# Antibody recognition of a bacterial DUF4286 protein

The surface covered by this antibody Fv lies on a bacterial DUF4286 domain-containing protein. It comprises a glutamate-rich helix, a second helical stretch with aliphatic side chains, and a loop and strand that present an arginine and a phenylalanine.

Target sequence: MTAYLIVKSDTSNVNKKEFDDWYQTEHLIEAQEAFRSFSTKRGWIKDTKFHVAIYKFKNISDAEKAISSKNLEILIQKFDLKWDYKVKRTRELLDLAQEI

Starting Fv: VH: EVQLLESGGGLVQPGGSLRLSCAASGFTVNDYKMSWVRQAPGKGLEWVSSIYPKSGTTYYADSVKGRFTISRDNSKNTLYLQMNSLRAEDTAVYYCARFLDLRKGVPNNRPVWGQGTTVTVSS VL: QAVLTQPASLSASPGASASLTCTLRSGSSVEPTPIYWYQQKPGSPPQYLLRYRFEEDKQQGSGVPSRFSGSKDASANAGILLISGLQSEDEADYYCMIRFLGLSVFGGGTKLTVL

Here is the predicted structure of the unmutated complex.
């Protein structure tokens, strides 16, 4: 069954416009290439400073491989150095149970 | 009409320096990822360097890292490649390129290459 | 081992089909990887042909004839550029490319001869 990786970033301690521009022009594309996701989308939780990126996979096994990959380690290092460790993230795996 | 025009190639001695320019027309260089690709005589394509839109994050092939610097001047809509400590193996035609952009809604989203400028590194 | 491997040359007859392969080194899977294809004729810059990832995630270059298409052979860990109905003007060098963590990597190229 289809699965998703959901990455939530708390941008409270950085410039939101600079973060949005960087994600749009560089990071989302690099993340799609690193995870090899089927589709990749991002957005902002309305009226908050939380950014959410969503990566689609064929199944939960592929999503688990992406989150434990060396490619993710490289992305994390680049992310944390770019933002001086000021952006905390959570990563959740969603194993899709139903689609209508 | 989207165009790229390279200049600044020439003959240079090993250890020397050269700056290539790439004048863009028909689009704003700061809005797109821009790249340099080279081709040694009788050889294949080798990606050299890229600069990302807006942020200006740069990437380099291992073969040129520490010696070459990609940059842009947005007021002149021009991309540059500063090449230092040149070696014989840097001899090539250098292309300025805009690759296919994967972002949605990018207007006039097609790859564009210049005609190339020749760099020869020889004693 | 090179990241991408292409055969140095391939010959085929006019009207036939040619399959040009681009093999990823072991440790990297072709299946999720977008493969970009370029054509280059002597004295000219490369021309973008197409990108292929999946049937539902592909893109044909502007003005590129539909007889050029992409596919993959997962058992060989390879992307494929298929050219059907070969014409004399298809004689050229063909390069594959992938993107990887801000980098771009070209294959060594295949010289296609139509005779």
């Amino acid at each position: 069954m289809t699965a998703y990786l959901i990455v939530k970033s708390d941008t409270s301690n950085v410039n939101k416009k600079e973060f949005d521009d960087w994600y749009q022009t560089e990071h989302l594309i690099e993340a799609q290439e690193a995870f090899r996701s089927f589709s990749t989308k991002r957005g902002w939780i309305k009226d908050t400073k939380f950014h959410v990126a969503i990566y689609k996979f064929k199944n939960i096994s592929d999503a688990e491989k992406a989150i434990s990959s060396k490619n993710l380690e490289i992305l994390i290092q680049k992310f944390d150095l770019k933002w001086d460790y000021k952006v905390k993230r959570t990563r959740e795996l969603l194993d899709l149970a139903q689609e209508i | 009409e989207v165009q790229l025009l390279e200049s600044g190639g020439g003959l240079v001695q090993p250890g020397g320096s050269l700056r290539l320019s790439c004048a863009a027309s028909g689009f704003t260089v700061n809005d797109y990822k821009m790249s340099w690709v080279r081709q040694a005589p009788g050889k294949g394509l080798e990606w050299v360097s890229s600069i990302y839109p807006k942020s200006g994050t740069t990437y380099y092939a291992d073969s040129v890292k520490g010696r070459f610097t990609i940059s842009r001047d947005n007021s002149k809509n021009t991309l540059y490649l500063q090449m230092n400590s040149l070696r014989a193996e840097d001899t090539a035609v250098y292309y300025c390129a805009r690759f296919l952009d994967l972002r949605k809604g990018v207007p006039n989203n097609r790859p564009v290459w210049g005609q190339g400028t020749t760099v020869t590194v020889s004693s | 081992q090179a990241v991408l491997t292409q055969p140095a040359s391939l010959s085929a007859s006019p009207g036939a089909s040619a399959s040009l392969t681009c093999t990823l080194r072991s440790g990297s899977s072709v299946e999720p990887t977008p493969i970009y294809w370029y054509q280059q004729k002597p004295g000219s810059p490369p021309q973008y042909l197409l990108r292929y990832r999946f049937e539902e995630d592909k893109q044909q270059g502007s003005g590129v004839p539909s007889r050029f298409s992409g596919s993959k052979d997962a058992s060989a860990n390879a992307g494929i550029l298929l050219i059907s109905g070969l014409q004399s003007e298809d004689e050229a060098d063909y390069y594959c490319m992938i993107r990887f963590l801000g980098l771009s990597v070209f294959g060594g190229g295949t010289k296609l001869t139509v005779l």

The heavy chain mainly meets target Thr25, Glu26, Ile29 and Glu30, while the light chain covers target Glu33, Arg36 to Phe38, Asn71, Ile74 and Leu75. Numbering is sequential along each chain, and antibody residues are marked heavy or light.

All structures and effects on binding are computed rather than measured. Each step is compared with the baseline, the best design so far, and only improvements are carried forward.

## Step 1. Heavy T57E

Heavy Thr57, in CDR-H2, rests against target Glu26 and hydrogen-bonds to it. Glutamate here is predicted to be strongly deleterious. The complex cannot be modelled reliably, plausibly because a hydrogen-bond donor gives way to a negative charge beside another carboxylate.

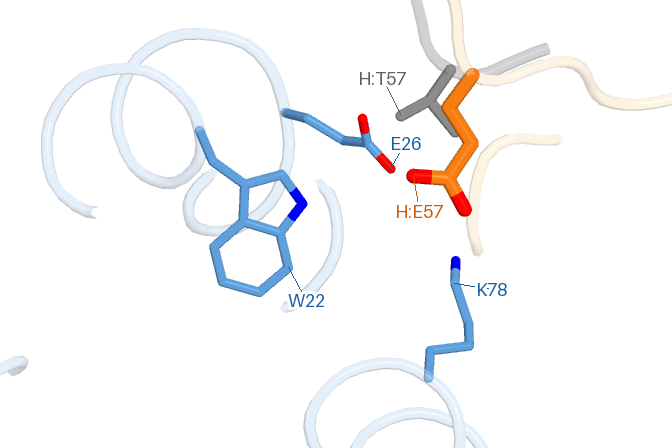
Heavy T57E, with the old side chain in gray, the new one in orange, and target Trp22, Glu26 and Lys78 in blue. Each close-up shows one of several predicted models, with close polar atoms joined by dashes; the description keeps to bonds found in a majority of the models.

## Step 2. Light S29Y

Light Ser29, in CDR-L1, only grazes target Arg36. With tyrosine, predicted binding is essentially unchanged. The ring is equally peripheral, which may explain the tolerance, although light Arg53 loses its hydrogen bond to the target Arg36 backbone.

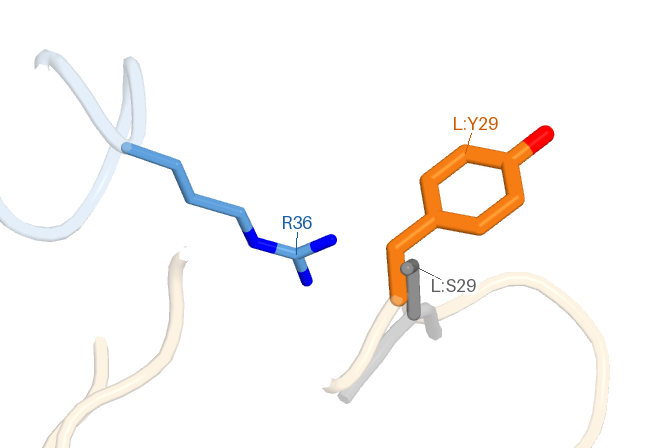
Light S29Y beside target Arg36.

## Step 3. Light F54W

In CDR-L2, light Phe54 lies against target Phe38. Enlarging it to tryptophan is predicted to be neutral. The indole meets the same partner, suggesting that either aromatic side chain suffices.

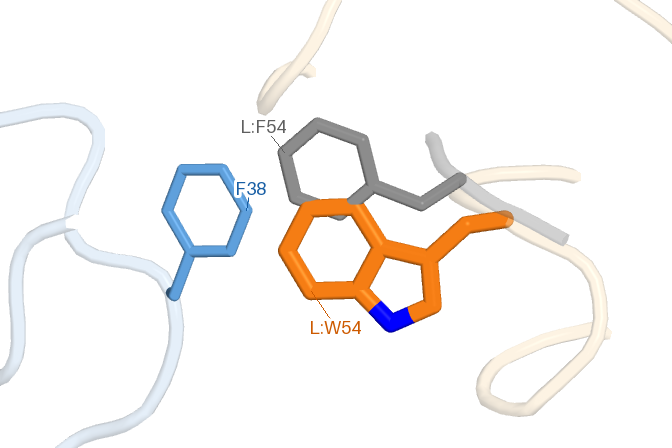
Light F54W with target Phe38.

## Step 4. Light S28T and S29R

Light Ser28 and Ser29 both sit at the fringe of target Arg36. Substituting threonine and arginine is predicted to be harmful. No dependable binding geometry emerges. Repulsion between the new arginine and target Arg36 is possible, but neither substitution is tested alone.

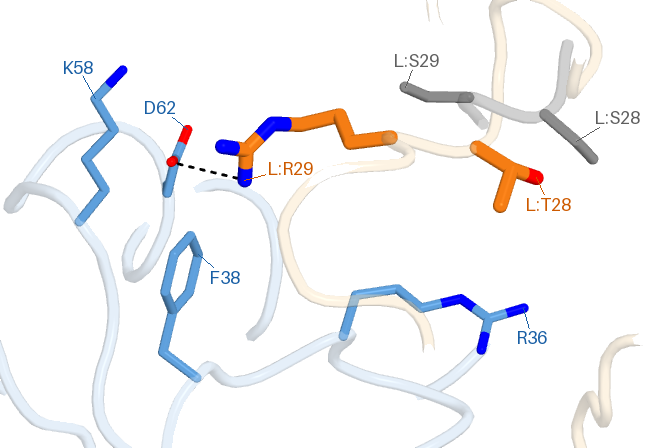
Light S28T and S29R with target Arg36, Phe38, Lys58 and Asp62.

## Step 5. Light D57N

Light Asp57, in CDR-L2, makes marginal contact with target Phe38. Its amide counterpart is predicted to be harmless. Asparagine finds no lasting partner, and light Leu101 slips off target Leu75. The charge here appears to matter little.

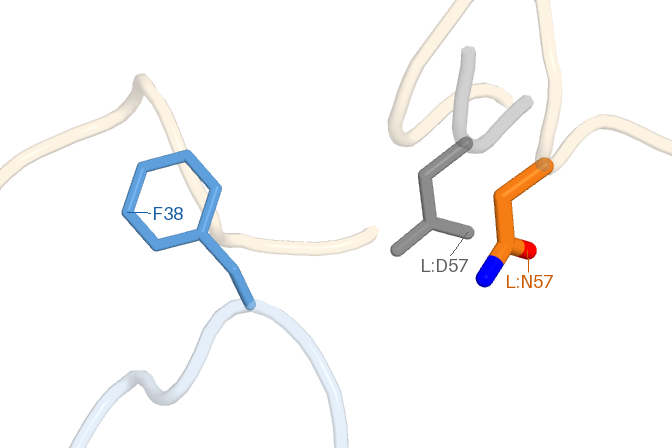
Light D57N with target Phe38.

## Step 6. Heavy T57S and light G102L

Heavy Thr57 packs and hydrogen-bonds with target Glu26, while light Gly102, in CDR-L3, scarcely reaches target Glu30. Together the substitutions leave predicted binding about the same.

Serine keeps the hydrogen bond without the packing, and leucine leans on target Glu30. Elsewhere, light Glu31 gains a salt bridge to target Lys58, but light Leu101 leaves target Ile74 and Leu75. Such gains and losses may cancel.

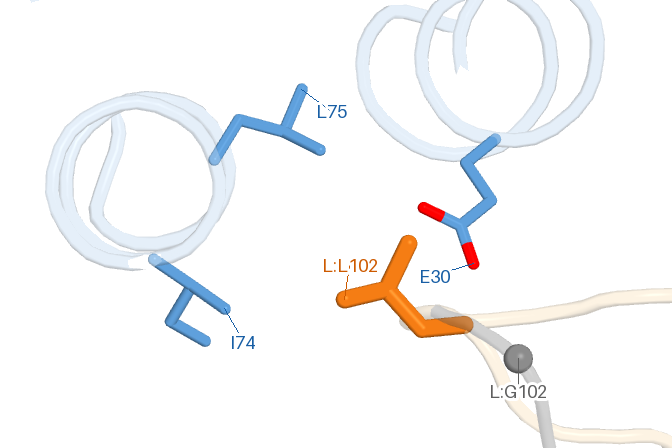
Light G102L with target Glu30, Ile74 and Leu75.

## Step 7. Heavy Y52S

Heavy Tyr52, in CDR-H2, spreads across target Thr25, Glu26 and Glu30, hydrogen-bonding to the last. Trimming it to serine is predicted to be beneficial, and this variant becomes the baseline.

Serine hydrogen-bonds to target Glu26. Heavy Tyr59 gives up target Lys78 and settles against target Glu30, light Glu31 pairs with target Lys58, and the light Leu101 backbone bonds to target Glu33. These scattered changes suggest that a smaller polar residue lets the whole Fv seat better.

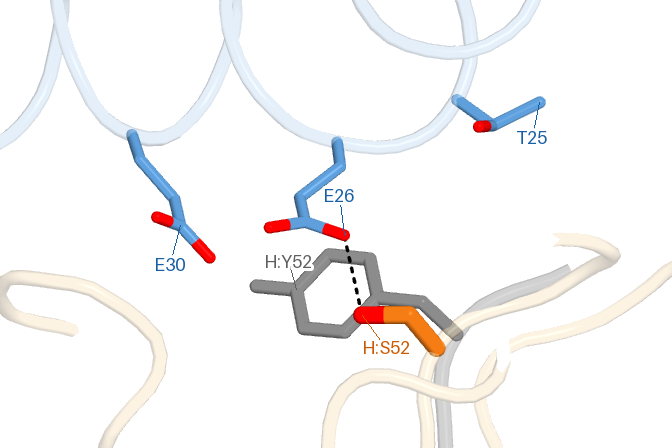
Heavy Y52S with target Thr25, Glu26 and Glu30.

## Step 8. Heavy Y59H and light R53T

Heavy Tyr59 hydrogen-bonds to target Glu26 and Glu30, and light Arg53 to the backbone of target Ser37 and Phe38. Predicted binding is sharply reduced when both are replaced. The Fv has no reliable placement. The shorter side chains probably fall short of their partners, though the loss cannot be apportioned between them.

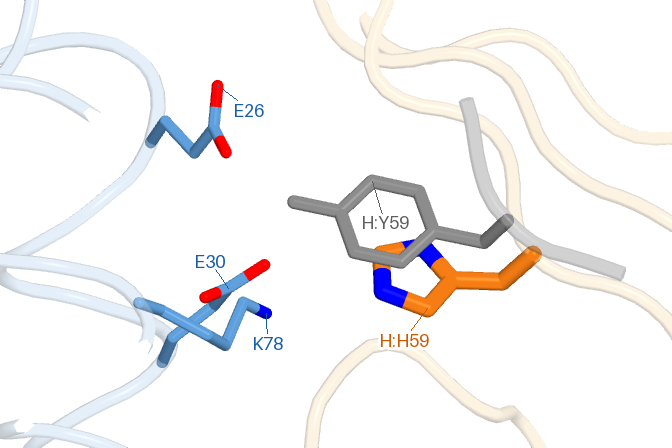
Heavy Y59H with target Glu26, Glu30 and Lys78.

## Step 9. Heavy S52N

Heavy Ser52 is hydrogen-bonded to target Glu26. Asparagine is predicted to be helpful and enters the baseline.

It packs against target Glu26 and hydrogen-bonds to both that residue and target Glu30, while heavy Tyr59 recovers its bond to target Lys78. The amide seems long enough to bridge carboxylates one helical turn apart without the bulk of tyrosine.

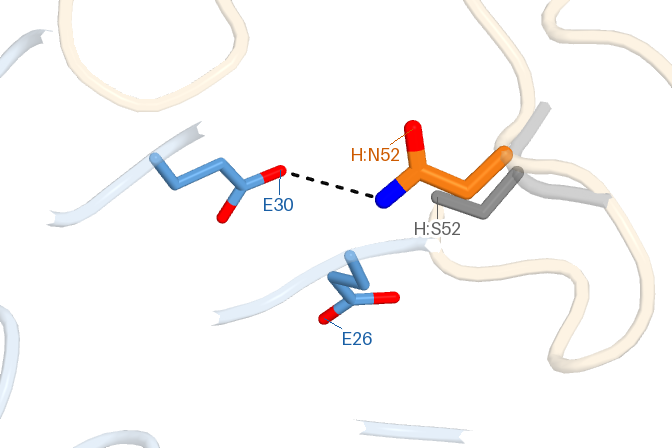
Heavy S52N with target Glu26 and Glu30.

## Step 10. Light R53V

Light Arg53, in CDR-L2, now hydrogen-bonds to target Gln32 as well as the backbone of target Ser37 and Phe38. Valine is predicted to be deleterious. It makes no persistent contact, and light Glu31 parts from target Phe38. The likely cause is that a short, nonpolar side chain cannot donate those hydrogen bonds.

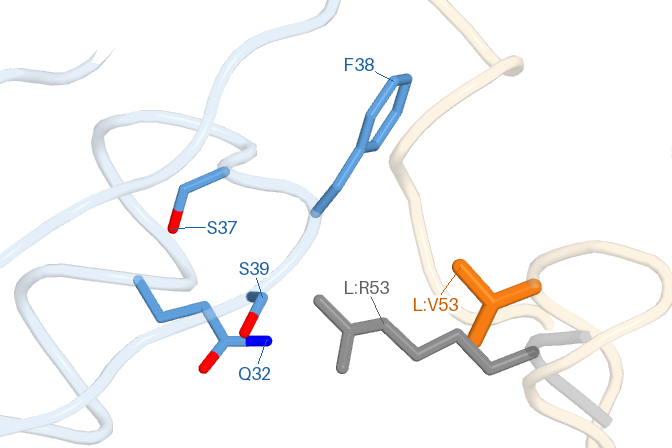
Light R53V with target Gln32, Ser37, Phe38 and Ser39.

## Step 11. Heavy L102N and light P32Q

Heavy Leu102, in CDR-H3, brushes target Ile29 and Glu33, and light Pro32, in CDR-L1, nestles against target Arg36 and Phe38. The double substitution reduces predicted binding.

Asparagine contacts target Ile29 and glutamine retains target Arg36, but neither the glutamine nor light Glu31 packs against target Phe38. Uncovering that ring may be the cost, although the heavy substitution could contribute.

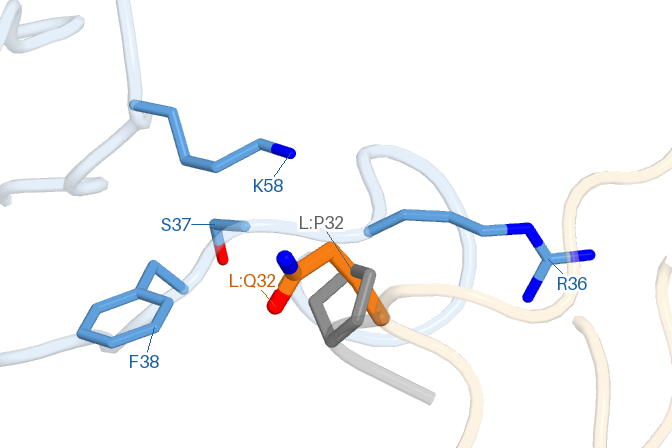
Light P32Q with target Arg36, Ser37, Phe38 and Lys58.

## Step 12. Heavy R103S

Heavy Arg103, in CDR-H3, lies along target Gln24, Thr25 and Ile29. Shortening it to serine is predicted to be neutral. Serine hardly reaches these residues, so the contacts do not explain the tolerance, and the packing appears dispensable.

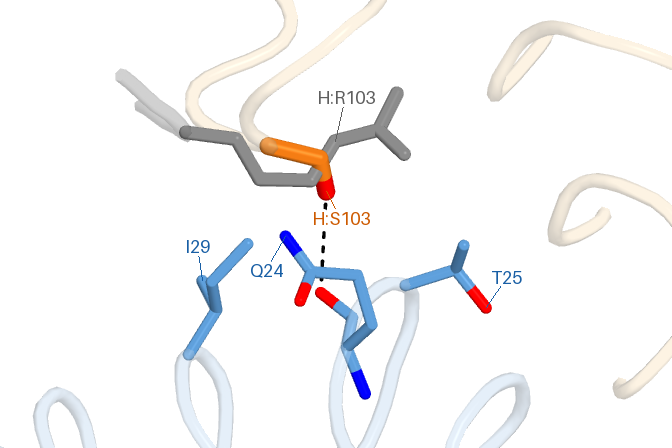
Heavy R103S with target Gln24, Thr25 and Ile29.

## Step 13. Light R53K

Light Arg53 links target Gln32 with the backbone of target Ser37 and Phe38. Exchanging it for lysine is predicted to be harmful.

Lysine keeps the backbone bonds and touches target Phe38 but misses target Gln32, and light Glu31 again loses its packing. Positive charge alone seems insufficient, perhaps because the broad guanidinium group can donate hydrogen bonds over a wider span.

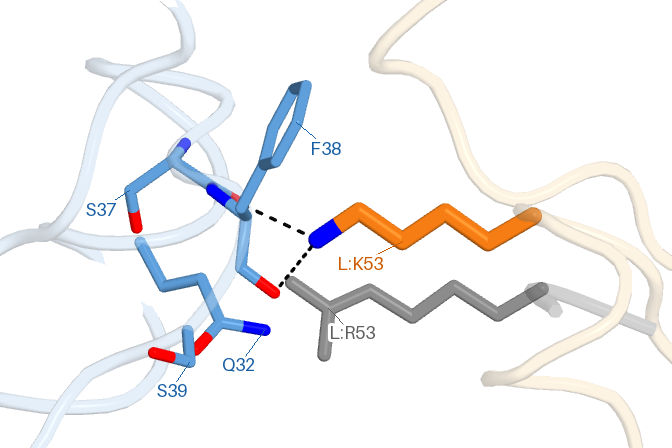
Light R53K with target Gln32, Ser37, Phe38 and Ser39.

## Step 14. Light P32Y

Light Pro32 sits against target Arg36 and Phe38. With tyrosine in its place, predicted binding is reduced.

The new ring contacts target Arg36 and Lys58 and hydrogen-bonds to target Asp62, but abandons target Phe38. Light Glu31 loses its packing and salt bridge, and heavy Tyr59 its bond to target Lys78. As in step 11, compact proline appears to cover target Phe38 better.

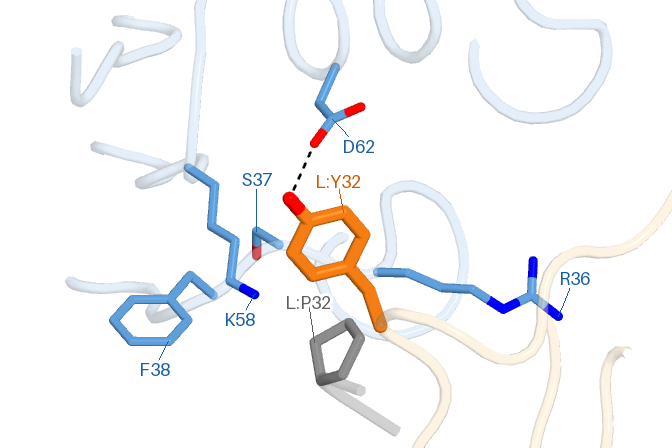
Light P32Y with target Arg36, Ser37, Phe38, Lys58 and Asp62.

## Step 15. Light S28D and R99K

Light Ser28 skims target Arg36, and light Arg99, in CDR-L3, rests on target Glu33. Predicted binding is improved, and both substitutions join the baseline.

Aspartate forms a salt bridge with target Arg36. Lysine stays on target Glu33 and adds a backbone hydrogen bond to target Arg36, to which light Thr33 also bonds. Better complementarity around this arginine is the likely reason, though neither substitution is isolated.

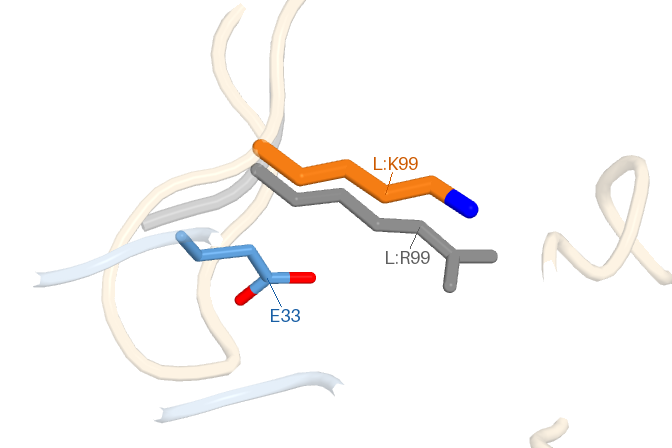
Light R99K beside target Glu33.

## Step 16. Light T33I and K99R

Light Thr33 packs and hydrogen-bonds with target Arg36, while light Lys99 contacts target Glu33 and Arg36. This pair of substitutions is predicted to be deleterious, so the baseline stands.

Arginine reproduces the lysine contacts, whereas isoleucine packs without a hydrogen bond. That points to the missing hydroxyl, without excluding a cost at light position 99.

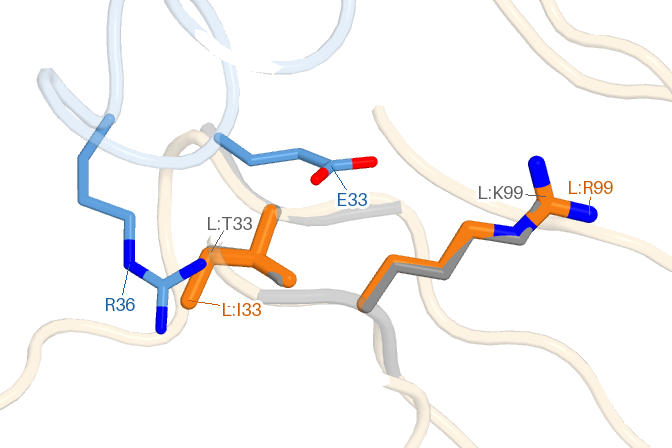
Light T33I and K99R with target Glu33 and Arg36.

## The resulting design

The best variant comes from step 15 and carries heavy Y52N with light S28D and R99K. Its predicted binding is greatly improved over the start, and its interface is modelled with confidence.

Final Fv: VH: EVQLLESGGGLVQPGGSLRLSCAASGFTVNDYKMSWVRQAPGKGLEWVSSINPKSGTTYYADSVKGRFTISRDNSKNTLYLQMNSLRAEDTAVYYCARFLDLRKGVPNNRPVWGQGTTVTVSS VL: QAVLTQPASLSASPGASASLTCTLRSGDSVEPTPIYWYQQKPGSPPQYLLRYRFEEDKQQGSGVPSRFSGSKDASANAGILLISGLQSEDEADYYCMIKFLGLSVFGGGTKLTVL

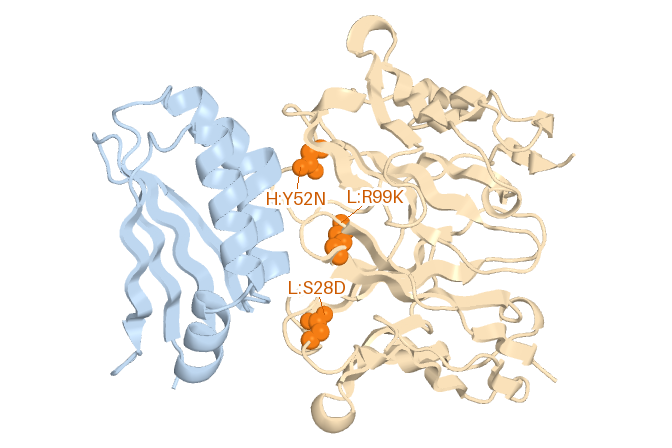
The final complex, with the target in pale blue, the Fv in pale orange and side chains that differ from the start as orange spheres.

## What this target wants

Opposite target Glu26 and Glu30, the predictions favor neutral hydrogen-bond donors: heavy Asn52, Ser55, Thr57 and Tyr59. At heavy position 52, asparagine ranks above serine, and serine above tyrosine.

Around target Arg36, they favor the combination of acidic light Asp28, hydroxyl-bearing light Thr33 and light Lys99. Near target Phe38, they favor compact light Pro32, an aromatic at light position 54, and light Arg53 to engage the backbone. Light Glu31 pairs with target Lys58, while hydrophobic light Phe100 and Leu101 cover the second helical stretch.

The predictions argue against glutamate at heavy position 57, replacement of light Arg53 and bulk at light position 32. Less certainly, they disfavor added positive charge or a lost hydroxyl beside target Arg36.